# Shaping a nanobody against Immunity protein 8

A loop glutamate stands out on Immunity protein 8 from Actinomycetes: the starting nanobody hydrogen-bonds to it and lays aromatic rings against it. The structures here are modelled, so read every effect on binding as a prediction rather than a measurement.

Target sequence: MARGTLIAESLEVGTVINDLPLRVHRLERVRPENISPEQTAAGTPAEWTLLFFDVADEDAERLADVLSGSLYSFGWYVDFATADETFVVFARRVFRYPSGDAAGRSEAQAYALSVGVPLSQTDW

Starting nanobody: QLQLVESGGGLVQAGGSMRLSCAASGSISGHSMGWHRQAPGKQRELVAAILDDLTKYDDSVKGRFTISRDNTKNTVYLQMNSLKVEDTAVYYCARSTKGSYGRFYWGQGTQVTVSS

Here is the predicted structure of the unmutated complex.
């Protein structure tokens, strides 16, 4: 099982995901405490809907591709992990590295900072 | 449940230095750690953050404050130099919460008062 968290507000209006069996096992409404000024300027809402999900490991790559086509640009991401790999997905960009690989994580972190994700949101 | 305990605050004259410490009851390795401050009547604001070798500072403290961490002691530090009256605030330690985006574990805070 690949496991991750999706912020519903990160998805472009009109997004439909219906050929990928996501199992949502927890839903939270939160007021994030670490929204950056850059994210606020880009229109990031003050309240988020977190969807904690599972997906079959064999669907992980396809999920990453779908999400990369569906995320708003600037300041948004989705992270999830299979047993062996971590995926960090941005608008039109997917990072994929062995879980625990410091070099792969550093590359994803550098990209995240460049597209407005604050440091505190990059501890994947 | 993770607990964060700040220490080192107090009264200091402008131009002086002070070092804050934050001891965590559990591991901080791999987590974003940070210092935030809240002056009376203002919102809590990020002062400094650290994750691995990456740091981020608010513009008002760059060159004066240094965040550091010691993962073997589960402790994060804030060295504050060239203190100004406007640095007066309650300083809070925070650790990111994996899997709960945008939420932190918070300490109870330590008062820093800078007198002219």
């Amino acid at each position: 099982m690949a496991r991750g968290t999706l912020i519903a507000e990160s998805l472009e209006v009109g997004t439909v995901i219906n050929d990928l069996p996501l199992r949502v096992h927890r839903l939270e409404r939160v007021r994030p405490e670490n929204i950056s000024p850059e994210q606020t300027a880009a229109g990031t809402p003050a309240e988020w809907t977190l969807l904690f999900f599972d997906v079959a490991d064999e669907d992980a790559e396809r999920l990453a591709d779908v999400l990369s086509g569906s995320l708003y640009s600037f300041g948004w991401y989705v992270d999830f992990a299979t047993a062996d790999e971590t995926f960090v997905v941005f608008a039109r960009r997917v990072f994929r590295y062995p879980s625990g690989d410091a070099a792969g994580r550093s590359e994803a972190q550098a990209y995240a900072l460049s597209v407005g994700v604050p440091l505190s949101q990059t501890d994947w | 449940q993770l607990q964060l305990v700040e220490s080192g605050g107090g009264l200091v004259q402008a131009g002086g230095s002070m070092r804050l410490s934050c001891a965590a009851s559990g591991s901080i390795s791999g987590h974003s750690m940070g210092w935030h401050r809240q002056a009376p009547g203002k919102q809590r604001e990020l002062v400094a953050a650290i994750l691995d070798d990456l740091t981020k500072y608010d513009d008002s403290v760059k060159g004066r404050f240094t965040i550091s961490r010691d993962n073997t002691k589960n402790t994060v530090y804030l060295q504050m130099n060239s203190l100004k009256v406007e640095d007066t605030a309650v300083y809070y330690c925070a650790r990111s919460t994996k899997g709960s985006y945008g939420r932190f574990y918070w300490g109870q805070g330590t008062q820093v008062t800078v007198s002219s």

That glutamate is target Glu33. Numbering runs sequentially along each chain, not by an antibody scheme. All substitutions are in the binder, whose binding loops are CDR1, CDR2 and CDR3. Each mutant is compared with the parent, the best design so far.

## The binding loops

Binder Leu51 rests against target Leu119, Thr122 and Asp123, while binder Lys98 touches target Asp123 and binder Gly102 pairs backbones with target Glu33. Does L51I/K98N/G102R enhance predicted affinity?

Result: No, it diminishes it. The mutant cannot be placed reliably on the target, so the cause is unresolved.

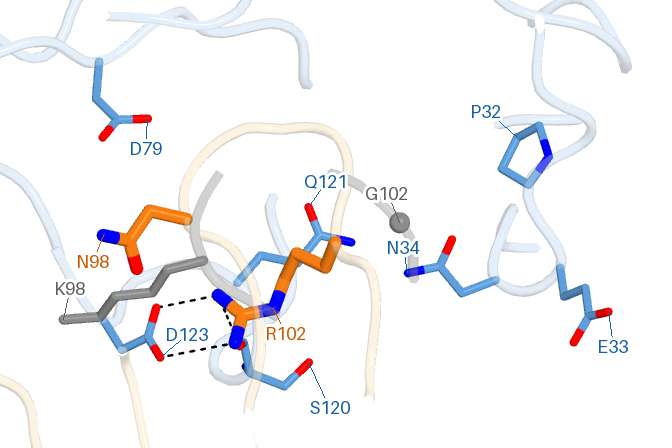
G102R and K98N near target Glu33 and Asp123, with old side chains gray, new ones orange and target residues blue. Dashes in these pictures mark polar contacts in a single prediction; the text follows the consensus of the predictions, so the two can differ.

Binder Ala49 grazes target Leu119, and binder Arg103 salt-bridges target Glu28. Binder Tyr101 lies against target Thr5, Ile7, Trp48, Leu50 and Tyr77 and hydrogen-bonds to Asp79. Would A49F/Y101Q/R103F lose grip?

Result: Yes, its predicted grip loosens. No trustworthy pose emerges, though losing the ring or the salt bridge could contribute.

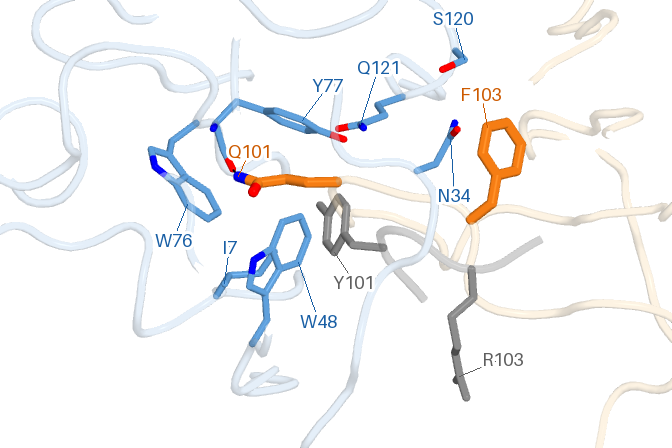
Y101Q and R103F near target Ile7, Trp48 and Tyr77.

Binder Gly30 skims target Arg105 and Asp123, and binder Ser32 sits against target Ser120. Does G30S/S32R, in CDR1, improve binding?

Result: No, a regression is predicted. The placement is uncertain, but arginine may be too large here.

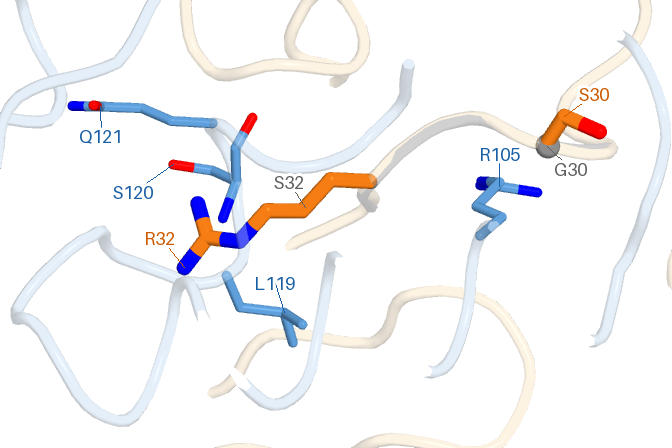
S32R and G30S, laid onto the parent's pose, near target Arg105 and Ser120.

## CDR3 and its surroundings

Binder Ser100 only brushes target Leu50. Is S100N worse at binding than the parent?

Result: No, it is predicted to be far better and becomes the parent. Asn100 packs against target Thr5, Ile7 and Tyr77, with hydrogen bonds to Thr5, Tyr77 and Asp79. Binder Tyr101 trades target Ile7, Leu50 and Tyr77 for Phe52, and binder Lys98 gains a salt bridge to target Asp79. The amide probably suits a patch offering both packing and polar partners.

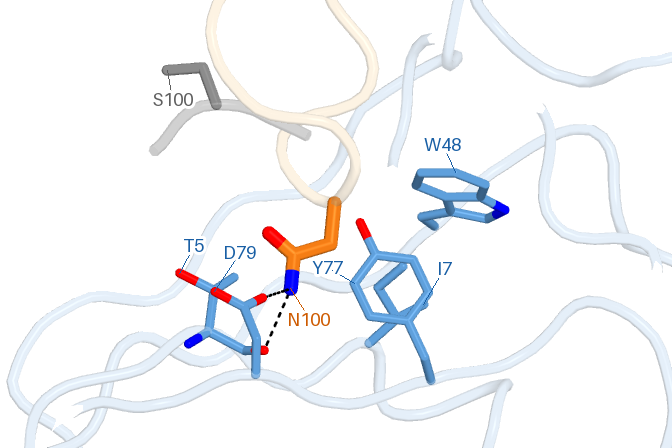
S100N, with the old binder laid onto the new pose, near target Thr5, Ile7, Tyr77 and Asp79.

Binder Ser96 hydrogen-bonds to target Asp123. Does S96R show enhanced affinity?

Result: No, predicted affinity falls sharply. Despite its positive charge, Arg96 leaves target Asp123 for Ser120 and Gln121, and binder Lys98 loses its salt bridge. The long side chain probably displaces the loop.

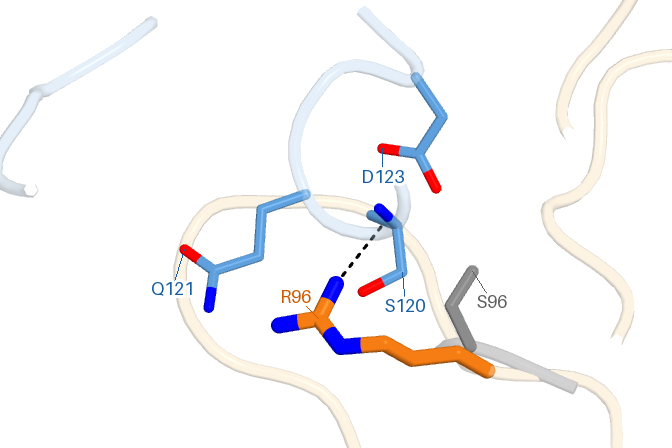
S96R beside target Ser120, Gln121 and Asp123.

Binder Gly30 scarcely reaches target Arg105 and Asp123, while binder Tyr101 now leans on target Thr5 and Phe52. Would G30H/Y101T lose grip?

Result: No, its modelled grip tightens, and both substitutions are kept. His30 stays peripheral, and Thr101 still meets target Phe52. Binder Lys98 and Asn100 gain hydrogen bonds to the backbone of target Asp123 and Tyr77, respectively, while other polar links lapse. A smaller residue at 101 may let the loop settle.

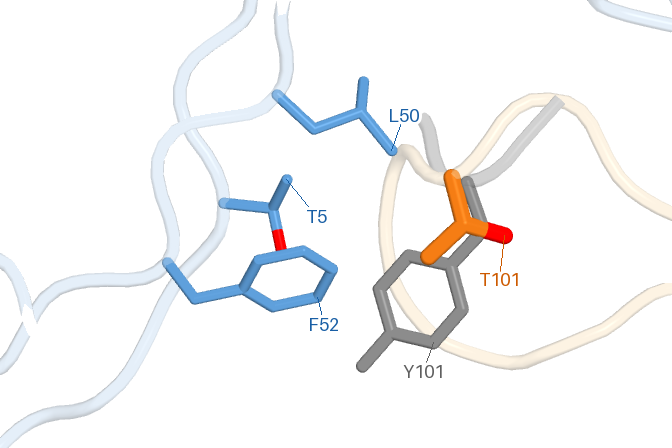
Y101T beside target Thr5, Leu50 and Phe52.

Binder Asn100 rests on target Ile7 and Tyr77, bonding to the latter's backbone. Binder Ala49 grazes target Leu119, and binder Arg103 pairs with target Glu28. Is A49I/N100D/R103H an improvement?

Result: No, predicted binding is far worse. Ile49 gains packing against target Leu119 and Ser120, but Asp100 gives up target Ile7 and the backbone bond, turning to target Asn34. His103 exchanges the salt bridge for contact with target Val30. Either loss could matter.

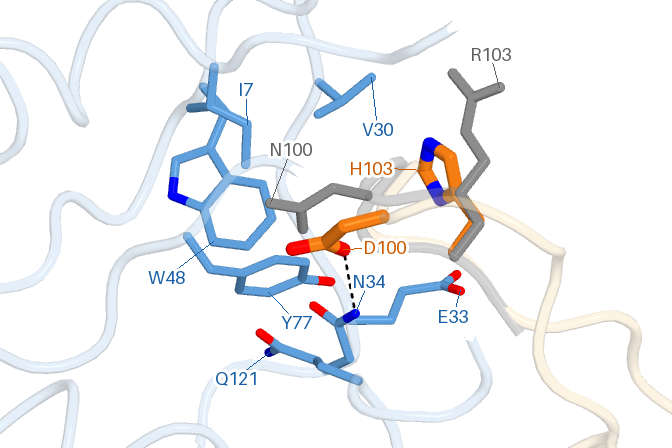
N100D and R103H near target Val30, Asn34 and Tyr77.

Binder Ser32 touches target Ser120, binder Asp52 salt-bridges target Arg105, and binder Ser96 bonds to target Asp123. Does S32K/D52G/S96T bind worse?

Result: Yes, it is predicted to be far worse. Without a dependable pose, crowding and loss of the salt bridge remain guesses.

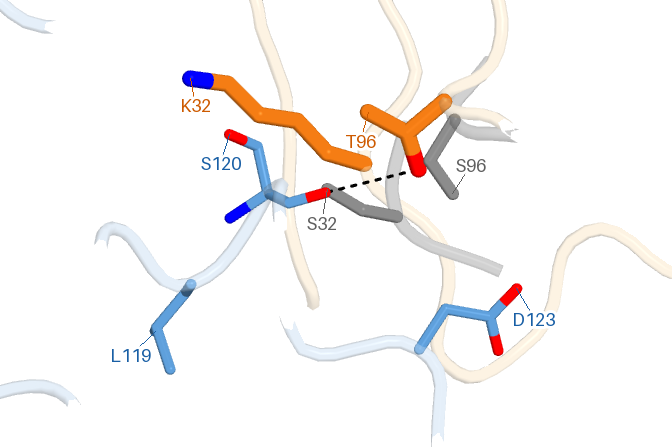
S32K and S96T near target Leu119, Ser120 and Asp123.

Binder Asn100 combines packing with its bond to the backbone of target Tyr77. Does N100I enhance affinity?

Result: No, computed affinity drops. Ile100 contacts target Thr5, Ile7 and Tyr77 but loses the hydrogen bond, and binder Thr101 leaves target Phe52. Hydrophobic packing alone seems a poor replacement for the amide.

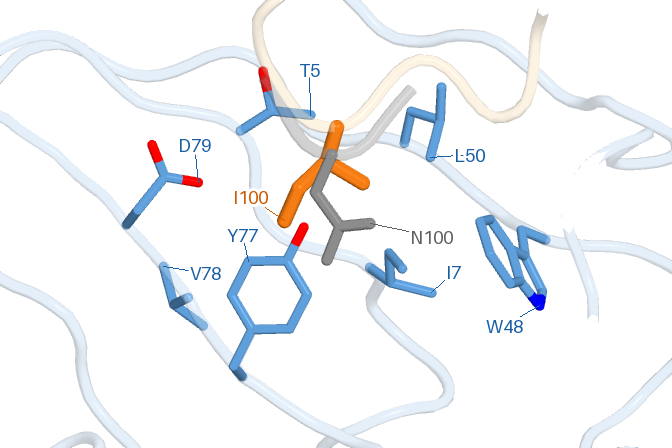
N100I among target Thr5, Ile7 and Tyr77.

## CDR2 and the surface around target Leu119

Binder Thr55 makes only glancing contact with target Leu119. Would T55I loosen the grip?

Result: No, the expected grip stays about the same, and the parent stands. Ile55 is just as marginal, so its hydrophobic surface probably goes unused.

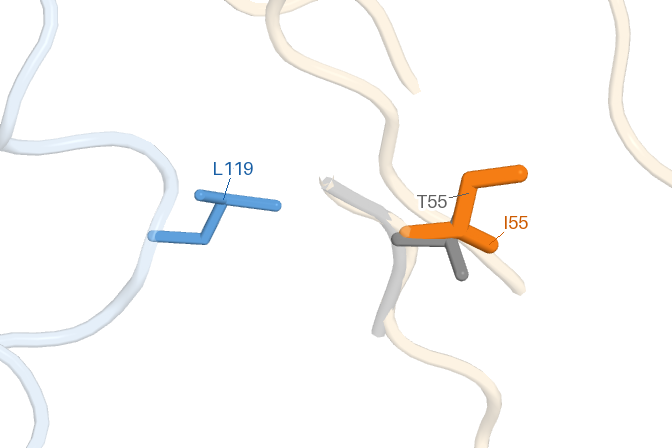
T55I near target Leu119.

Binder Ile50 and Thr97 skim target Leu119 and Asp123, respectively. Binder Lys98 lies against that aspartate and bonds to its backbone. Does I50D/T97S/K98R improve binding?

Result: No, predicted binding is neither better nor worse, and none is kept. Arg98 preserves lysine's contacts, Asp50 remains marginal and Ser97 has no steady partner. A new salt bridge from binder Lys56 to target Glu38 brings no evident net benefit.

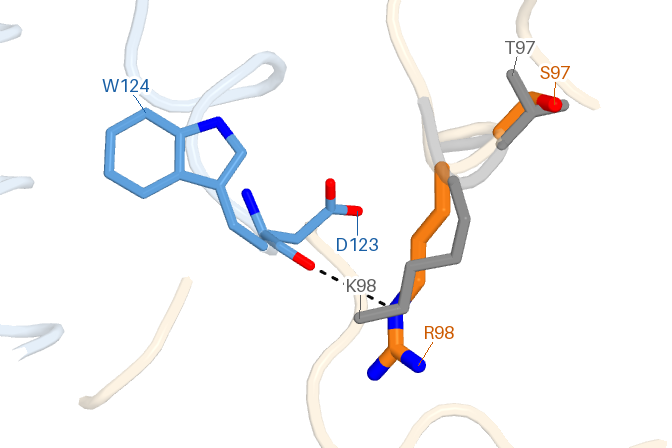
K98R and T97S near target Asp123 and Trp124.

Binder Asp52 pairs with target Arg105, and binder Leu54 rests on target Leu119. Is D52E/L54D worse at binding?

Result: Yes, it is predicted to be worse. Glu52 keeps the salt bridge, but Asp54 hardly reaches target Leu113 and Leu119, and contacts around target Asp123 rearrange. Placing a charge beside leucines is a plausible cost, though it is not tested alone.

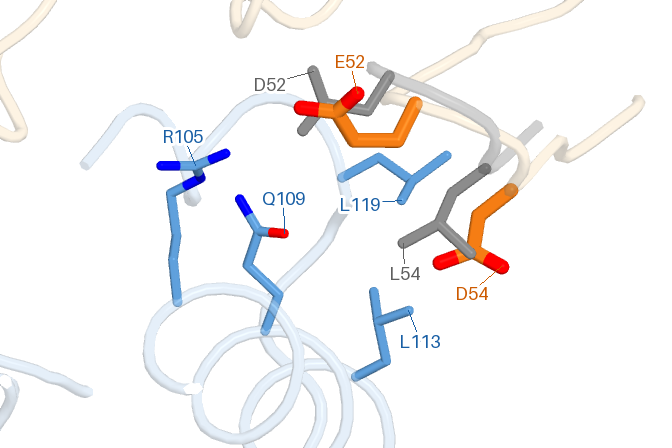
L54D and D52E near target Arg105, Leu113 and Leu119.

## The CDR3 tip and the interface rim

Binder Ser96 bonds to target Asp123, and binder Thr101 meets target Phe52. Does S96T/T101I show enhanced affinity?

Result: No, modelled affinity is greatly diminished. Both contacts survive, with Thr96 adding target Ser120 and Ile101 adding target Leu50. However, binder Asn100 loses target Ile7 and its bond to the Tyr77 backbone. Extra bulk at either position may unseat that more valuable residue.

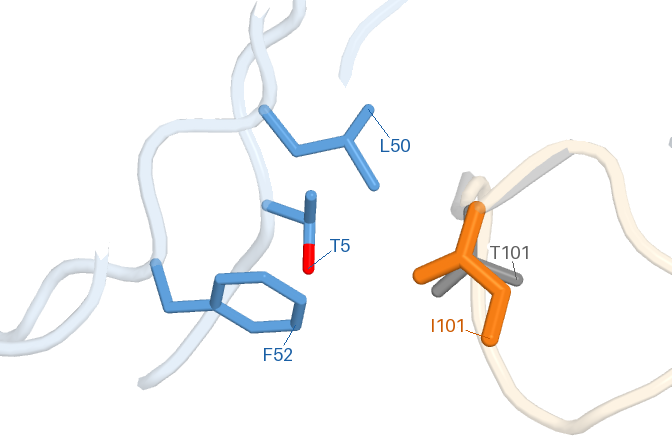
T101I beside target Thr5, Leu50 and Phe52.

Binder His30 just brushes target Arg105 and Asp123. Would the reversion H30G lose grip?

Result: No, its predicted grip is essentially unchanged, and the parent stays. Gly30 is equally peripheral. This points to Y101T as the source of the earlier G30H/Y101T gain.

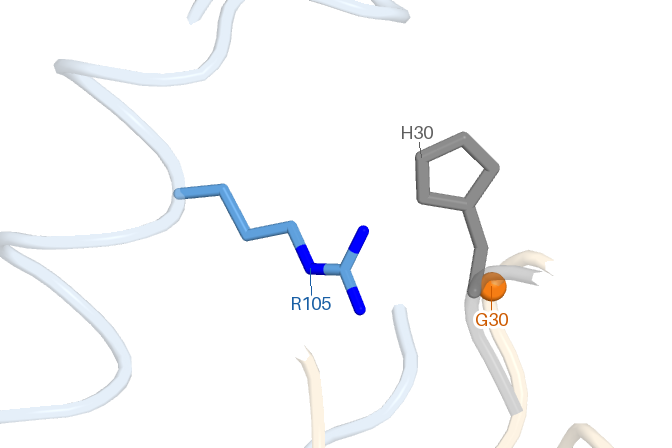
H30G near target Arg105.

Binder Asn100 still sits against target Ile7 and Tyr77 with its hydrogen bond intact. Does N100P represent an improvement?

Result: No, a large regression is predicted. Pro100 touches target Thr5 and Ile7 but loses Tyr77, and binder Thr101 parts from target Phe52. Proline cannot donate a hydrogen bond, and its rigidity may distort the loop.

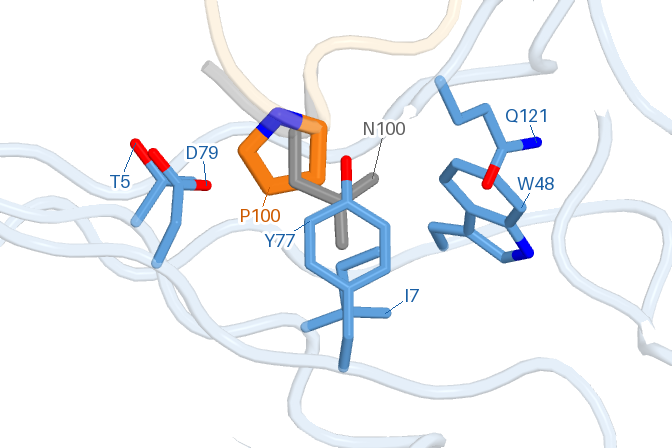
N100P near target Thr5, Ile7 and Tyr77.

Binder Gly102 holds target Glu33 through a hydrogen bond between backbones. Is G102F worse at binding?

Result: Yes, computed binding is worse. Phe102 keeps the bond and packs against target Ile7, Pro32, Trp48, Leu50 and Gln121, but binder Asn100 shifts from target Ile7 and Tyr77 to Thr5 and Asp79. The ring appears to compete with its neighbour for space.

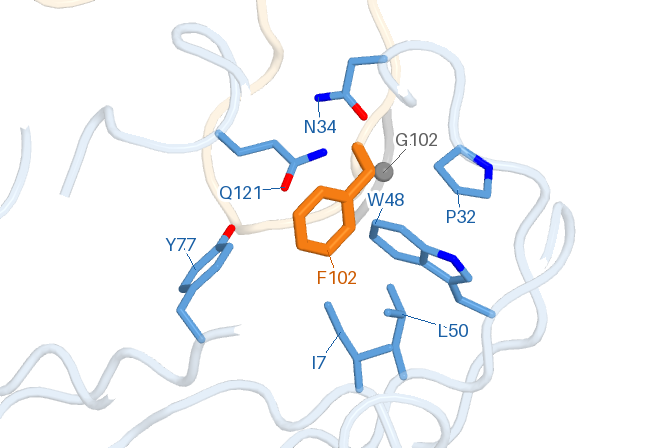
G102F among target Ile7, Pro32, Trp48, Leu50 and Gln121.

Binder His30 skims target Arg105 and Asp123, binder His31 grazes that same aspartate, and binder Asp53 has no steady contact. Does H30G/H31Y/D53G enhance affinity?

Result: Yes, predicted affinity rises, and this mutant becomes the parent. The new residues still make little or no contact, although binder Asp52 gains a hydrogen bond to target Gln109. Gly53 might help its neighbour adjust, but the contacts do not establish which substitution matters.

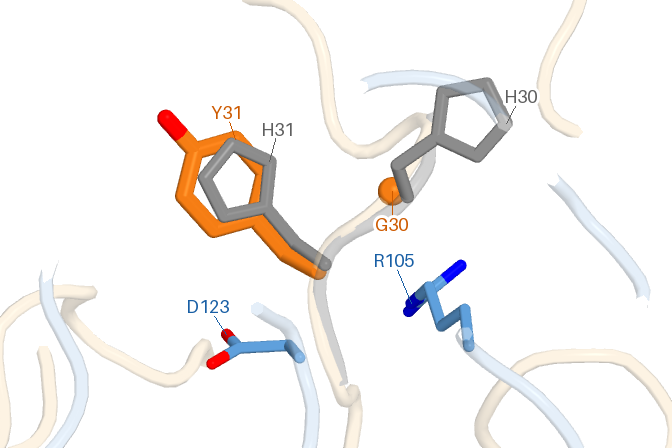
H30G and H31Y near target Arg105 and Asp123.

Binder Leu54 lies against target Gln109 and Leu119, which binder Thr55 just reaches at the leucine. Binder Asn100 engages target Ile7 and Tyr77. Would L54F/T55Q/N100T lose grip?

Result: Yes, its expected grip loosens greatly, and no reliable pose is found. Losing Asn100 would fit earlier results, but the other substitutions may share the blame.

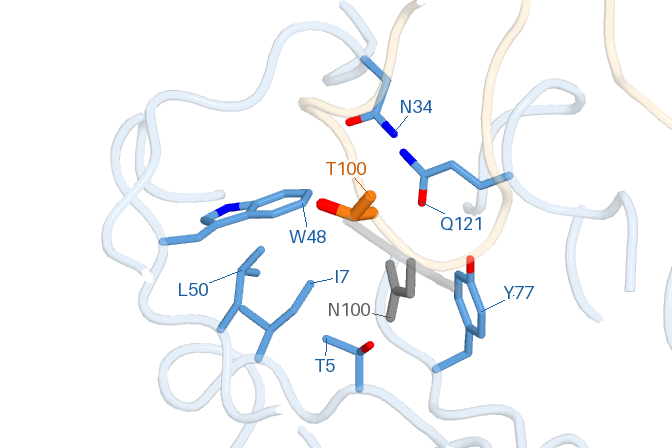
N100T, laid onto the parent's pose, near target Thr5, Ile7 and Tyr77.

## The whole interface

The best design carries H31Y, D53G, S100N and Y101T, with position 30 back to glycine. It is predicted to bind far better than the start, and its interface is modelled with confidence.

Final nanobody: QLQLVESGGGLVQAGGSMRLSCAASGSISGYSMGWHRQAPGKQRELVAAILDGLTKYDDSVKGRFTISRDNTKNTVYLQMNSLKVEDTAVYYCARSTKGNTGRFYWGQGTQVTVSS

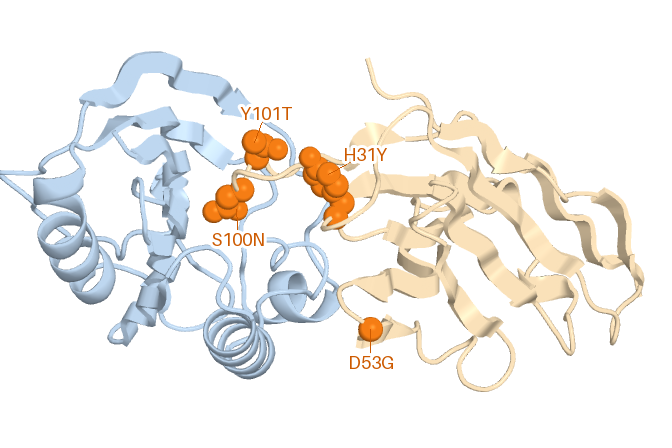
The final complex, with the target pale blue, the binder pale orange and side chains that differ from the start as orange spheres.

The predictions favor a compact CDR3 tip built around binder Asn100, whose amide combines packing on target Ile7 and Tyr77 with hydrogen bonding. Around it they favor small residues: binder Ser96 bonding to target Asp123, binder Thr101 against target Phe52, and binder Gly102 paired with the backbone of target Glu33. Binder Phe104 and Trp106, never varied, supply the rings against that glutamate.

Further out, the favored design keeps binder Leu51 and Leu54 against target Leu119. Binder Asp52, Lys56 and Arg103 meet opposite charges on target Arg105, Glu38 and Glu28, respectively, and either lysine or arginine appears acceptable at binder position 98.

The predictions argue against replacing binder Asn100 or putting large side chains at positions 96 and 102. From combined substitutions only, they also caution against long, positive side chains at 32, a negative charge at 54, and removing the charges at 52 and 103. Added packing is unlikely to pay if it pulls binder Asn100 away from target Tyr77.